# Mutations in a helical minibinder against a Variovorax DUF3658 protein

## The starting design and its interface

The starting design is a helical minibinder of 71 residues, modelled with its third and fourth helices against a DUF3658 domain-containing protein from Variovorax.

Target sequence: MPRRCKVFGRIWPEADVHPGHASWGFRTMTDNDTFDTELSPAEREQVARLPESDLALIDAALLSQVTGQWRKVARVVGMAMLSMPDHTEDVPDAFFARRVALLVESGRLESQGDLRRMRFSEVRWRSA

Starting binder sequence: SLIEEIVEIAREVAREYLRPENRERFLRRVERQLREMSEAKLRRLLRFLQNGAADVWPFVLRDHFGPEFFQ

Backbone model:
């Protein structure tokens, strides 16, 4: 089982943030980089222009990576994005994560964990 | 470079999960396929590998580059 060396830089910056200080959290960062599902203003404009055929391709790619067993959302999103045609390569990973949440909300998928954080949530097919 | 960073991650996966006799073949395939990928796809792949916990990126590398090496 691998250790922490793959995530060294990521762990290091998070360890220095003020993790329990509620008053600091109210003012300092804003909401724009809190969750994996956040889109920048430019990204919001980009995804708003996507035709329904591209949305269907995204959803199909995501569903192709889901099984009856729990699977990390980060894995589902990553494999789906790598399978997409080149004309969609600018669609952000945050948008794929939002589509996963919509598939859960619509009843296609079961979830556990925090869908706003891809590494800390899992999905599987919903039992009939 | 992006390719070098991805290969270093793949090397650690190979050390952890593959038999010694399969590691070099896997890494050669990884490097060959990465050279055919656009810079945008390389950035996507590296971002996922760096952001995924250690428990997910072996599966992404396996599924994309060669599931036969991980049996």
């Amino acid at each position: 089982m691998p250790r922490r060396c793959k995530v060294f830089g990521r762990i290091w910056p998070e360890a220095d943030v003020h993790p329990g200080h509620a008053s600091w959290g109210f003012r300092t960062m804003t909401d724009n980089d809190t969750f994996d599902t956040e889109l920048s203003p430019a990204e919001r404009e980009q995804v708003a222009r996507l035709p329904e055929s591209d949305l269907a391709l995204i959803d199909a790619a995501l569903l192709s990576q889901v099984t009856g067993q729990w699977r990390k959302v980060a894995r589902v999103v990553g494999m789906a994005m790598l399978s997409m045609p080149d004309h969609t390569e600018d669609v952000p990973d945050a948008f794929f994560a939002r589509r996963v949440a919509l598939l859960v909300e619509s009843g296609r998928l079961e979830s556990q964990g925090d869908l706003r954080r891809m590494r800390f949530s899992e999905v599987r097919w919903r039992s009939a | 470079s992006l390719i070098e960073e991805i290969v270093e991650i793949a090397r650690e996966v190979a050390r952890e999960y593959l038999r010694p006799e399969n590691r070099e073949r896997f890494l050669r395939r990884v490097e060959r396929q990465l050279r055919e990928m656009s810079e945008a796809k390389l950035r996507r792949l590296l971002r996922f590998l760096q952001n995924g916990a250690a428990d997910v990126w072996p599966f992404v590398l396996r599924d994309h580059f060669g599931p036969e090496f991980f049996q």

On binder helix 3, F48 rests against target G78, M81 and D93, while L45 meets target L82 and A40 meets target E89. Binder R44 lies along target M81 and E89 and hydrogen-bonds to the backbone of a target loop at T88, E89 and V91. Binder N51 makes a backbone hydrogen bond with target R10. On helix 4, D63 touches target M79 and forms a salt bridge with target R75, which also lies near the like charge of binder R62.

All structures and outcomes here come from computation, not from measurement. Each variant is compared with its parent, the best design up to that point.

## A to G at position 53 and P to A at position 67

Mutating A to G at position 53 and P to A at position 67 gives a variant predicted to bind more tightly. Both positions lie in binder loops. A53 only grazes target R119, and neither G53 nor either residue at position 67 holds a lasting contact. The binder shifts, so added backbone freedom may help it settle, although the two effects cannot be separated. Both mutations are carried forward.

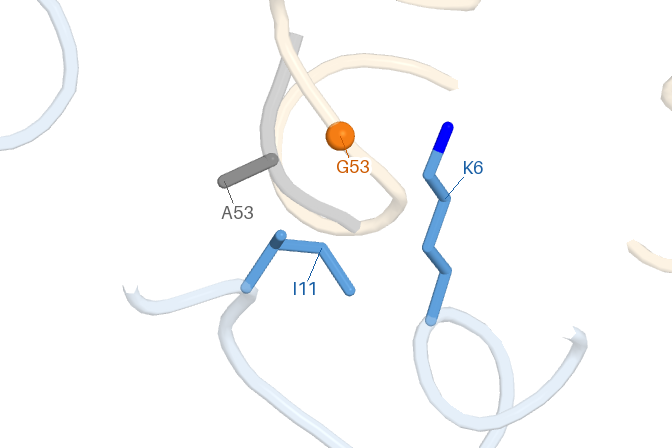
A to G at binder position 53, with the old residue in gray, the new in orange, and target K6 and I11 in blue. These views use one predicted model apiece and draw its polar contacts as dashes; the description keeps to bonds found in a majority of the models.

## H to Q at position 64

With H to Q at position 64, predicted binding is about unchanged. On helix 4, the histidine touches target M79 and L82, whereas the glutamine, in a shifted pose, keeps only L82. The histidine's contact with M79 therefore seems dispensable. The parent is retained.

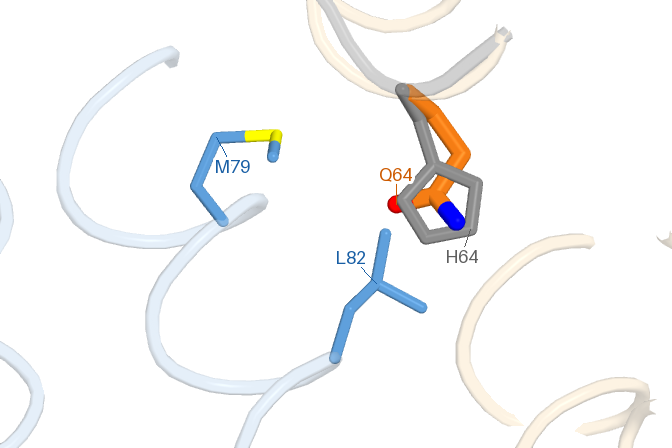
H to Q at binder position 64, with target M79 and L82.

## N to K at position 51, F to L at position 59 and H to Q at position 64

A variant combining N to K at position 51, F to L at position 59 and H to Q at position 64 is predicted to bind more tightly. On helix 3, N51 only brushes target D93, but the longer, positive lysine lies against it and forms a salt bridge. On helix 4, L59 keeps the contact with target R75 and adds K72, while Q64 again keeps only target L82. Binder R44 loses a hydrogen bond to the backbone of target M81.

The new charge pair is a plausible source of the gain, but no variant isolates it. All three mutations enter the parent.

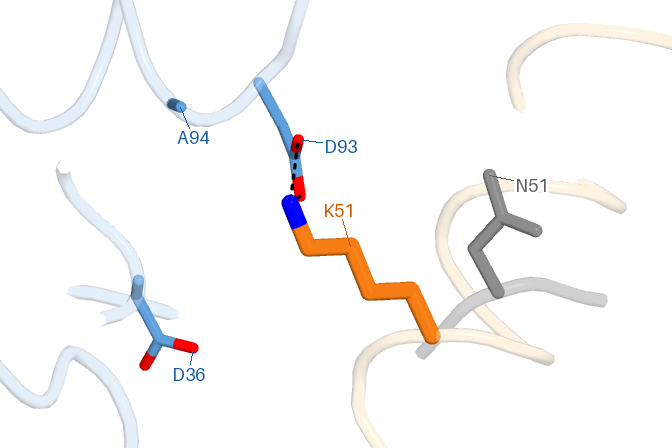
N to K at binder position 51, with target D36, D93 and A94.

## R to Y at position 43

Changing R to Y at position 43 weakens predicted binding. The arginine, on helix 3, forms a salt bridge with target E89. The uncharged tyrosine finds no stable partner and the binder moves, suggesting that this acidic target loop favors a positive neighbor. The mutation is dropped.

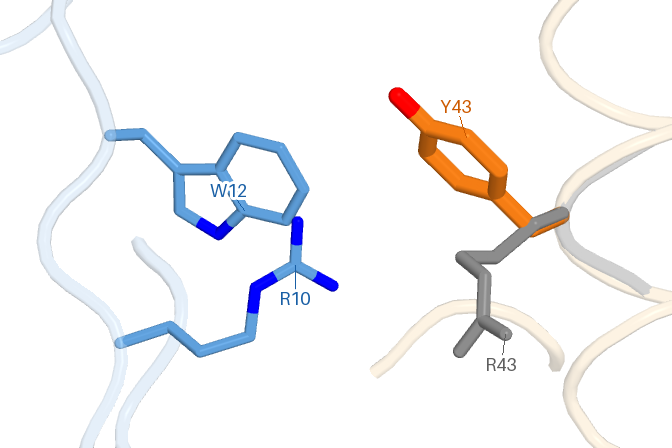
R to Y at binder position 43, with target R10 and W12.

## L to W at position 45 and D to N at position 55

The binder is predicted to bind more weakly with L to W at position 45 and D to N at position 55. Tryptophan still meets target L82, but the neutral N55 loses the salt bridge that joins its loop to target R119. As the pose changes, binder F48 leaves target A74 and M118, and binder K41 loses its salt bridge with target D86. New hydrogen bonds from binder K41 and R44 to the target backbone apparently do not compensate. Added bulk, lost charge or both could be responsible, and neither mutation is kept.

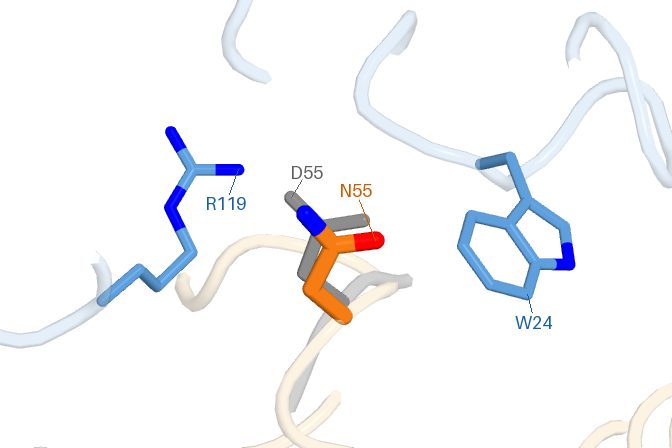
D to N at binder position 55, with target W24 and R119.

## R to M at position 44, F to E at position 48 and A to T at position 54

Together, R to M at position 44, F to E at position 48 and A to T at position 54 yield a variant predicted to bind far more weakly. It cannot be placed reliably on the target, so any explanation rests on the parent.

There, binder R44 hydrogen-bonds to target T88 and V91, which a methionine side chain cannot reproduce. Binder F48 fills a largely nonpolar site formed by target A74, V77, G78, M81, D93 and M118, where glutamate would bring a negative charge near D93. Binder A54 has no lasting contact. The first two mutations are thus the likelier causes, and the parent stands.

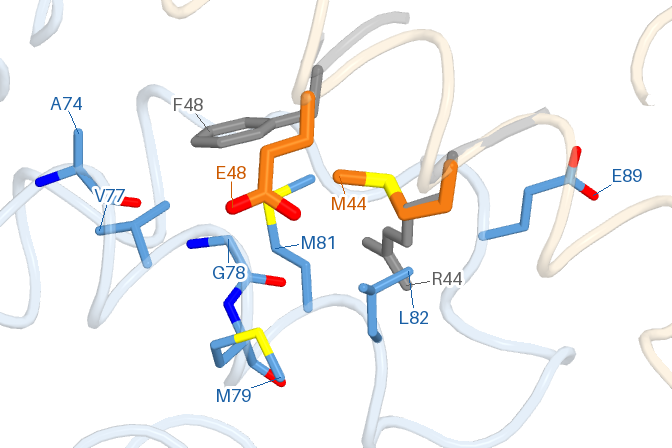
F to E at binder position 48 and R to M at position 44, laid onto the parent's pose, with target A74, V77, G78, M79, M81, L82 and E89.

## E to K at position 16, S to P at position 38 and L to F at position 45

Weaker binding is predicted for E to K at position 16, S to P at position 38 and L to F at position 45. Position 16, on helix 1, engages the target in neither form. Proline removes the hydrogen bond between binder loop residue S38 and target D86. F45 still meets target L82, as binder K41 now does, but in the shifted pose binder F48 loses target M81 and D93. As with tryptophan, a larger residue at position 45 may unseat F48, though the lost hydrogen bond could matter as much. The variant is set aside.

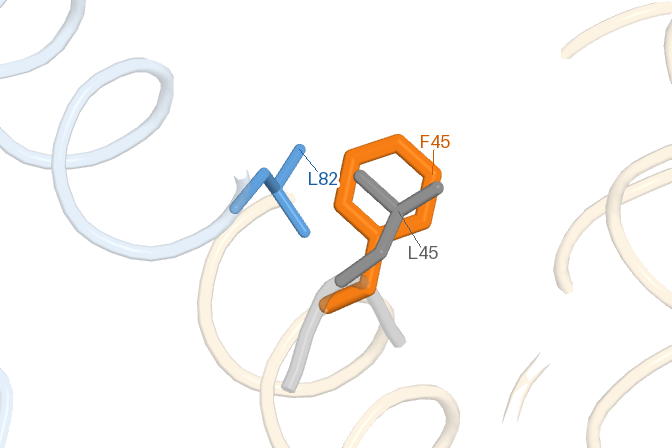
L to F at binder position 45, with target L82.

## F to Q at position 48

With only F to Q at position 48, the binder is predicted to bind far more weakly, and no dependable pose emerges. The parent's flat ring covers the target helix around A74, V77 and G78 and reaches target M81, D93 and M118. Glycine leaves a hollow on a helix surface, which a flexible, polar glutamine probably fills poorly. This mutation alone marks F48 as a likely anchor, and phenylalanine stays.

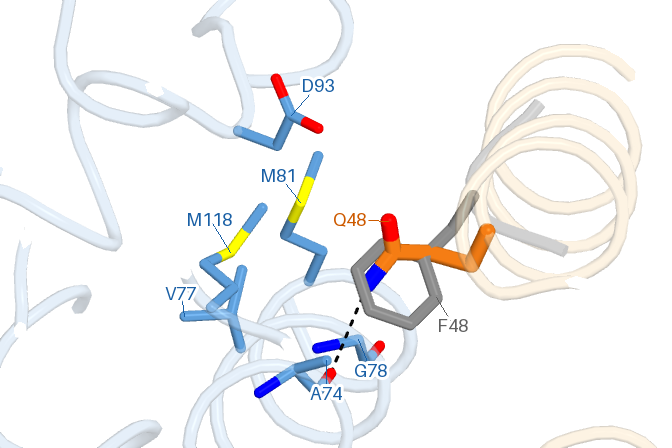
F to Q at binder position 48, with target A74, V77, G78, M81, D93 and M118.

## E to P at position 39

The mutation E to P at position 39 tightens predicted binding. Neither residue holds on to the target, so contacts do not explain the gain. Position 39 begins helix 3, where proline's restricted backbone is often well tolerated, and it may steady the start of this binding helix. P39 is carried forward.

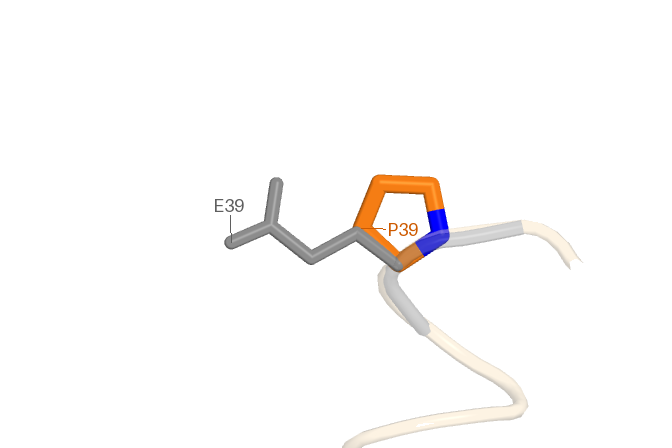
E to P at binder position 39, with no target residue near enough to draw.

## M to F at position 37 and A to S at position 54

The variant bearing M to F at position 37 and A to S at position 54 is predicted to bind more tightly. Both loop positions lack persistent target contacts before and after. The binder shifts and its F48 loses target V77, which offers no evident reason for the improvement. An indirect effect on loop shape is possible. This variant becomes the parent.

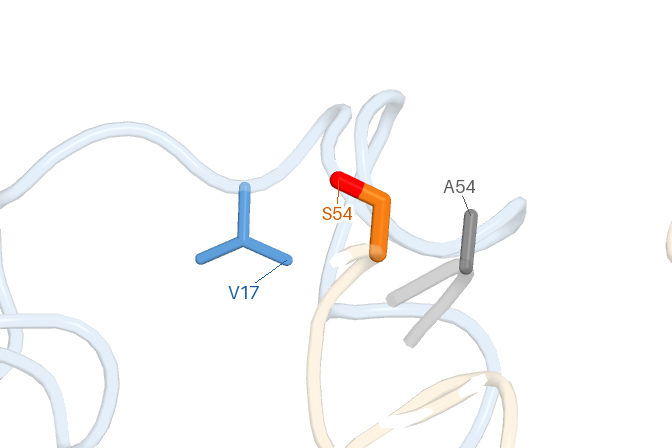
A to S at binder position 54, with target V17.

## A to S at position 40, R to E at position 43 and Q to M at position 50

Predicted binding is far weaker after A to S at position 40, R to E at position 43 and Q to M at position 50, all on helix 3. S40 hydrogen-bonds to target E89, but E43 loses the salt bridge to that residue, and position 50 remains unengaged. In the altered pose, hydrogen bonds from binder S38 to target D86 and from binder R44 to target T88 are lost, although R44 gains one to the backbone of target M81. Charge reversal beside an acidic loop is a likely cause, consistent with the tyrosine result at position 43. None of these mutations is kept.

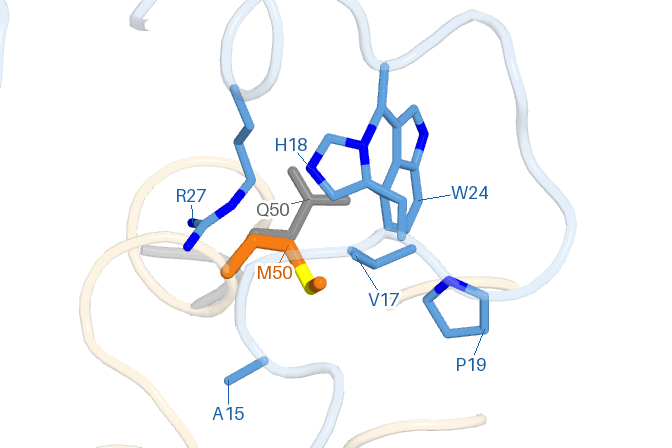
Q to M at binder position 50, with target A15, V17, H18, P19, W24 and R27.

## L to F at position 45, K to I at position 51 and Q to N at position 64

Combining L to F at position 45, K to I at position 51 and Q to N at position 64 produces a variant predicted to bind far more weakly. I51 touches target D93 and M118 but cannot form a salt bridge. The shorter N64 no longer reaches target L82, while F45 still does. The binder repositions: its R47 pairs with target D93, but its S38, K41 and R43 lose contacts with target D86, L82 and E89, respectively. The penalty may be spread across these changes, and the parent is unchanged.

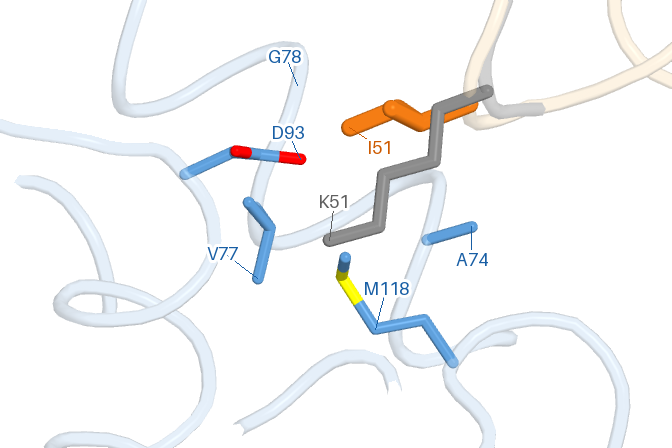
K to I at binder position 51, with target A74, V77, G78, D93 and M118.

## R to H at position 47

Mutating R to H at position 47 leads to weaker predicted binding. From helix 3, arginine forms a salt bridge with target E89 and hydrogen-bonds to its backbone. Histidine, shorter and mostly neutral, does neither. The shifted binder brings its V56 against target A74, apparently too little to offset the loss. R47 remains.

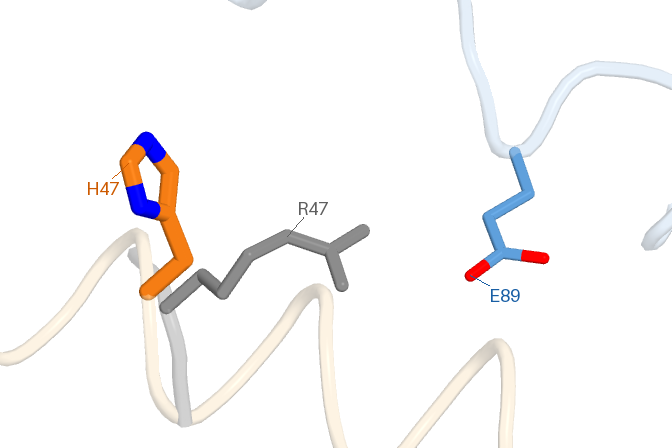
R to H at binder position 47, with target E89.

## G to T at position 52

With G to T at position 52, the binder is predicted to bind far more tightly. In the loop after helix 3, glycine skims target R119, and threonine only lightly meets M118 and R119. The clearer changes lie elsewhere: binder V56 settles against target A74 and binder V60 against target M79, while binder R47 gives up its hydrogen bond to the backbone of target E89. The branched threonine may constrain the loop and so improve the nonpolar packing of helix 4. T52 joins the parent.

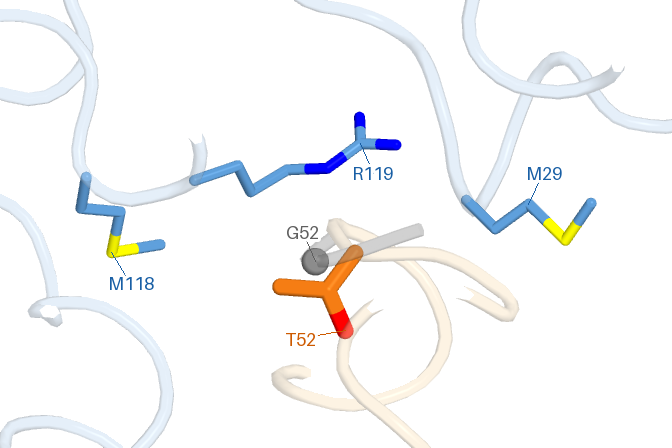
G to T at binder position 52, with target M29, M118 and R119.

## R to Q at position 19 and F to Y at position 48

A variant with R to Q at position 19 and F to Y at position 48 is predicted to bind more weakly. Loop position 19 gains only a glancing contact with target R10. Y48 hydrogen-bonds to the backbone of target A74 and stays on G78, but the pose shifts and the packing against target A74, M81, D93 and M118 is lost. Satisfying the added hydroxyl may pull the ring from its seat, although tyrosine is not tested alone. Both mutations are discarded.

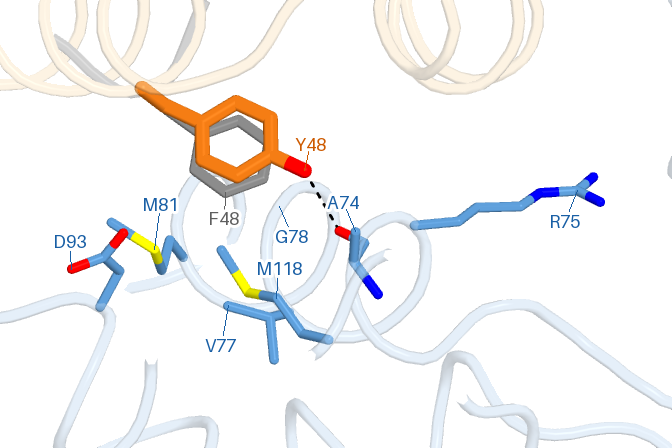
F to Y at binder position 48, with target A74, R75, V77, G78, M81, D93 and M118.

## R to K at position 19

After R to K at position 19, the variant is predicted to bind about as tightly as its parent. The pose moves, but neither residue has a stable target contact, and the exchange preserves the loop's charge. The parent is retained.

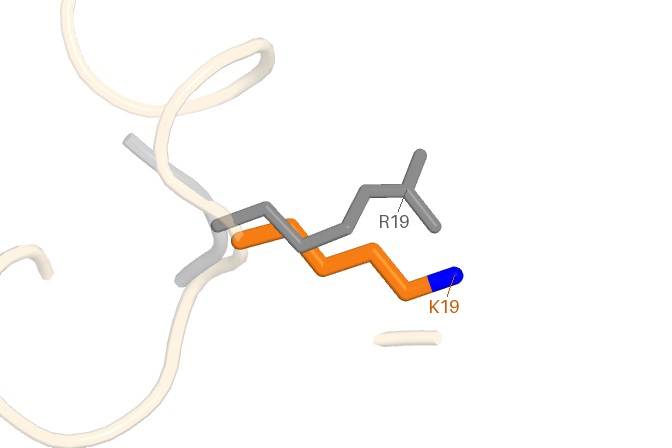
R to K at binder position 19, with no target residue near enough to draw.

## The resulting design

The best design is the parent established by G to T at position 52, and it is predicted to bind far more tightly than the starting design, with a confidently modelled interface.

Final binder sequence: SLIEEIVEIAREVAREYLRPENRERFLRRVERQLREFSPAKLRRLLRFLQKTGSDVWPLVLRDQFGAEFFQ

It differs from the start in carrying F37, P39, K51, T52, G53, S54, L59, Q64 and A67.

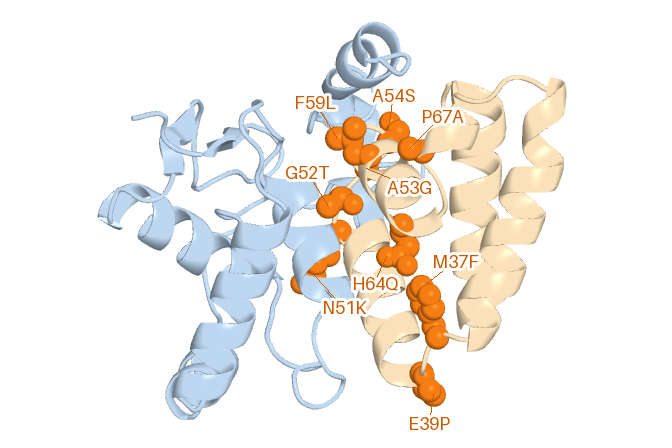
The whole final complex, with the target in pale blue, the binder in pale orange, and side chains that differ from the start as orange spheres.

## What the target wants from a binder

The predictions favor an interface centered on helix 3, with phenylalanine at binder position 48 covering target A74, G78, M81 and M118. Around this anchor they favor long, positive side chains: binder R43 and R47 for target E89, binder R44 for the target backbone at T88, E89 and V91, and binder K51 for target D93. Single mutations support positions 43, 47 and 48, whereas the evidence for 44 and 51 comes from combined changes.

The favored design also sets binder L45 and Q64 against target L82, and the small nonpolar V56 and V60 against target A74 and M79. Binder S38 hydrogen-bonds to target D86, and the acidic D55 and D63 pair with target R119 and R75. Residues with little direct contact matter too, as proline at binder position 39 and threonine at 52 each improve predicted binding.

The predictions argue against polar replacements for binder F48, probably including tyrosine, and against removing or reversing the positive charges facing target E89. Less certainly, because the mutations come in groups, they disfavor large aromatic residues at binder position 45 and the loss of binder S38, K51 or D55.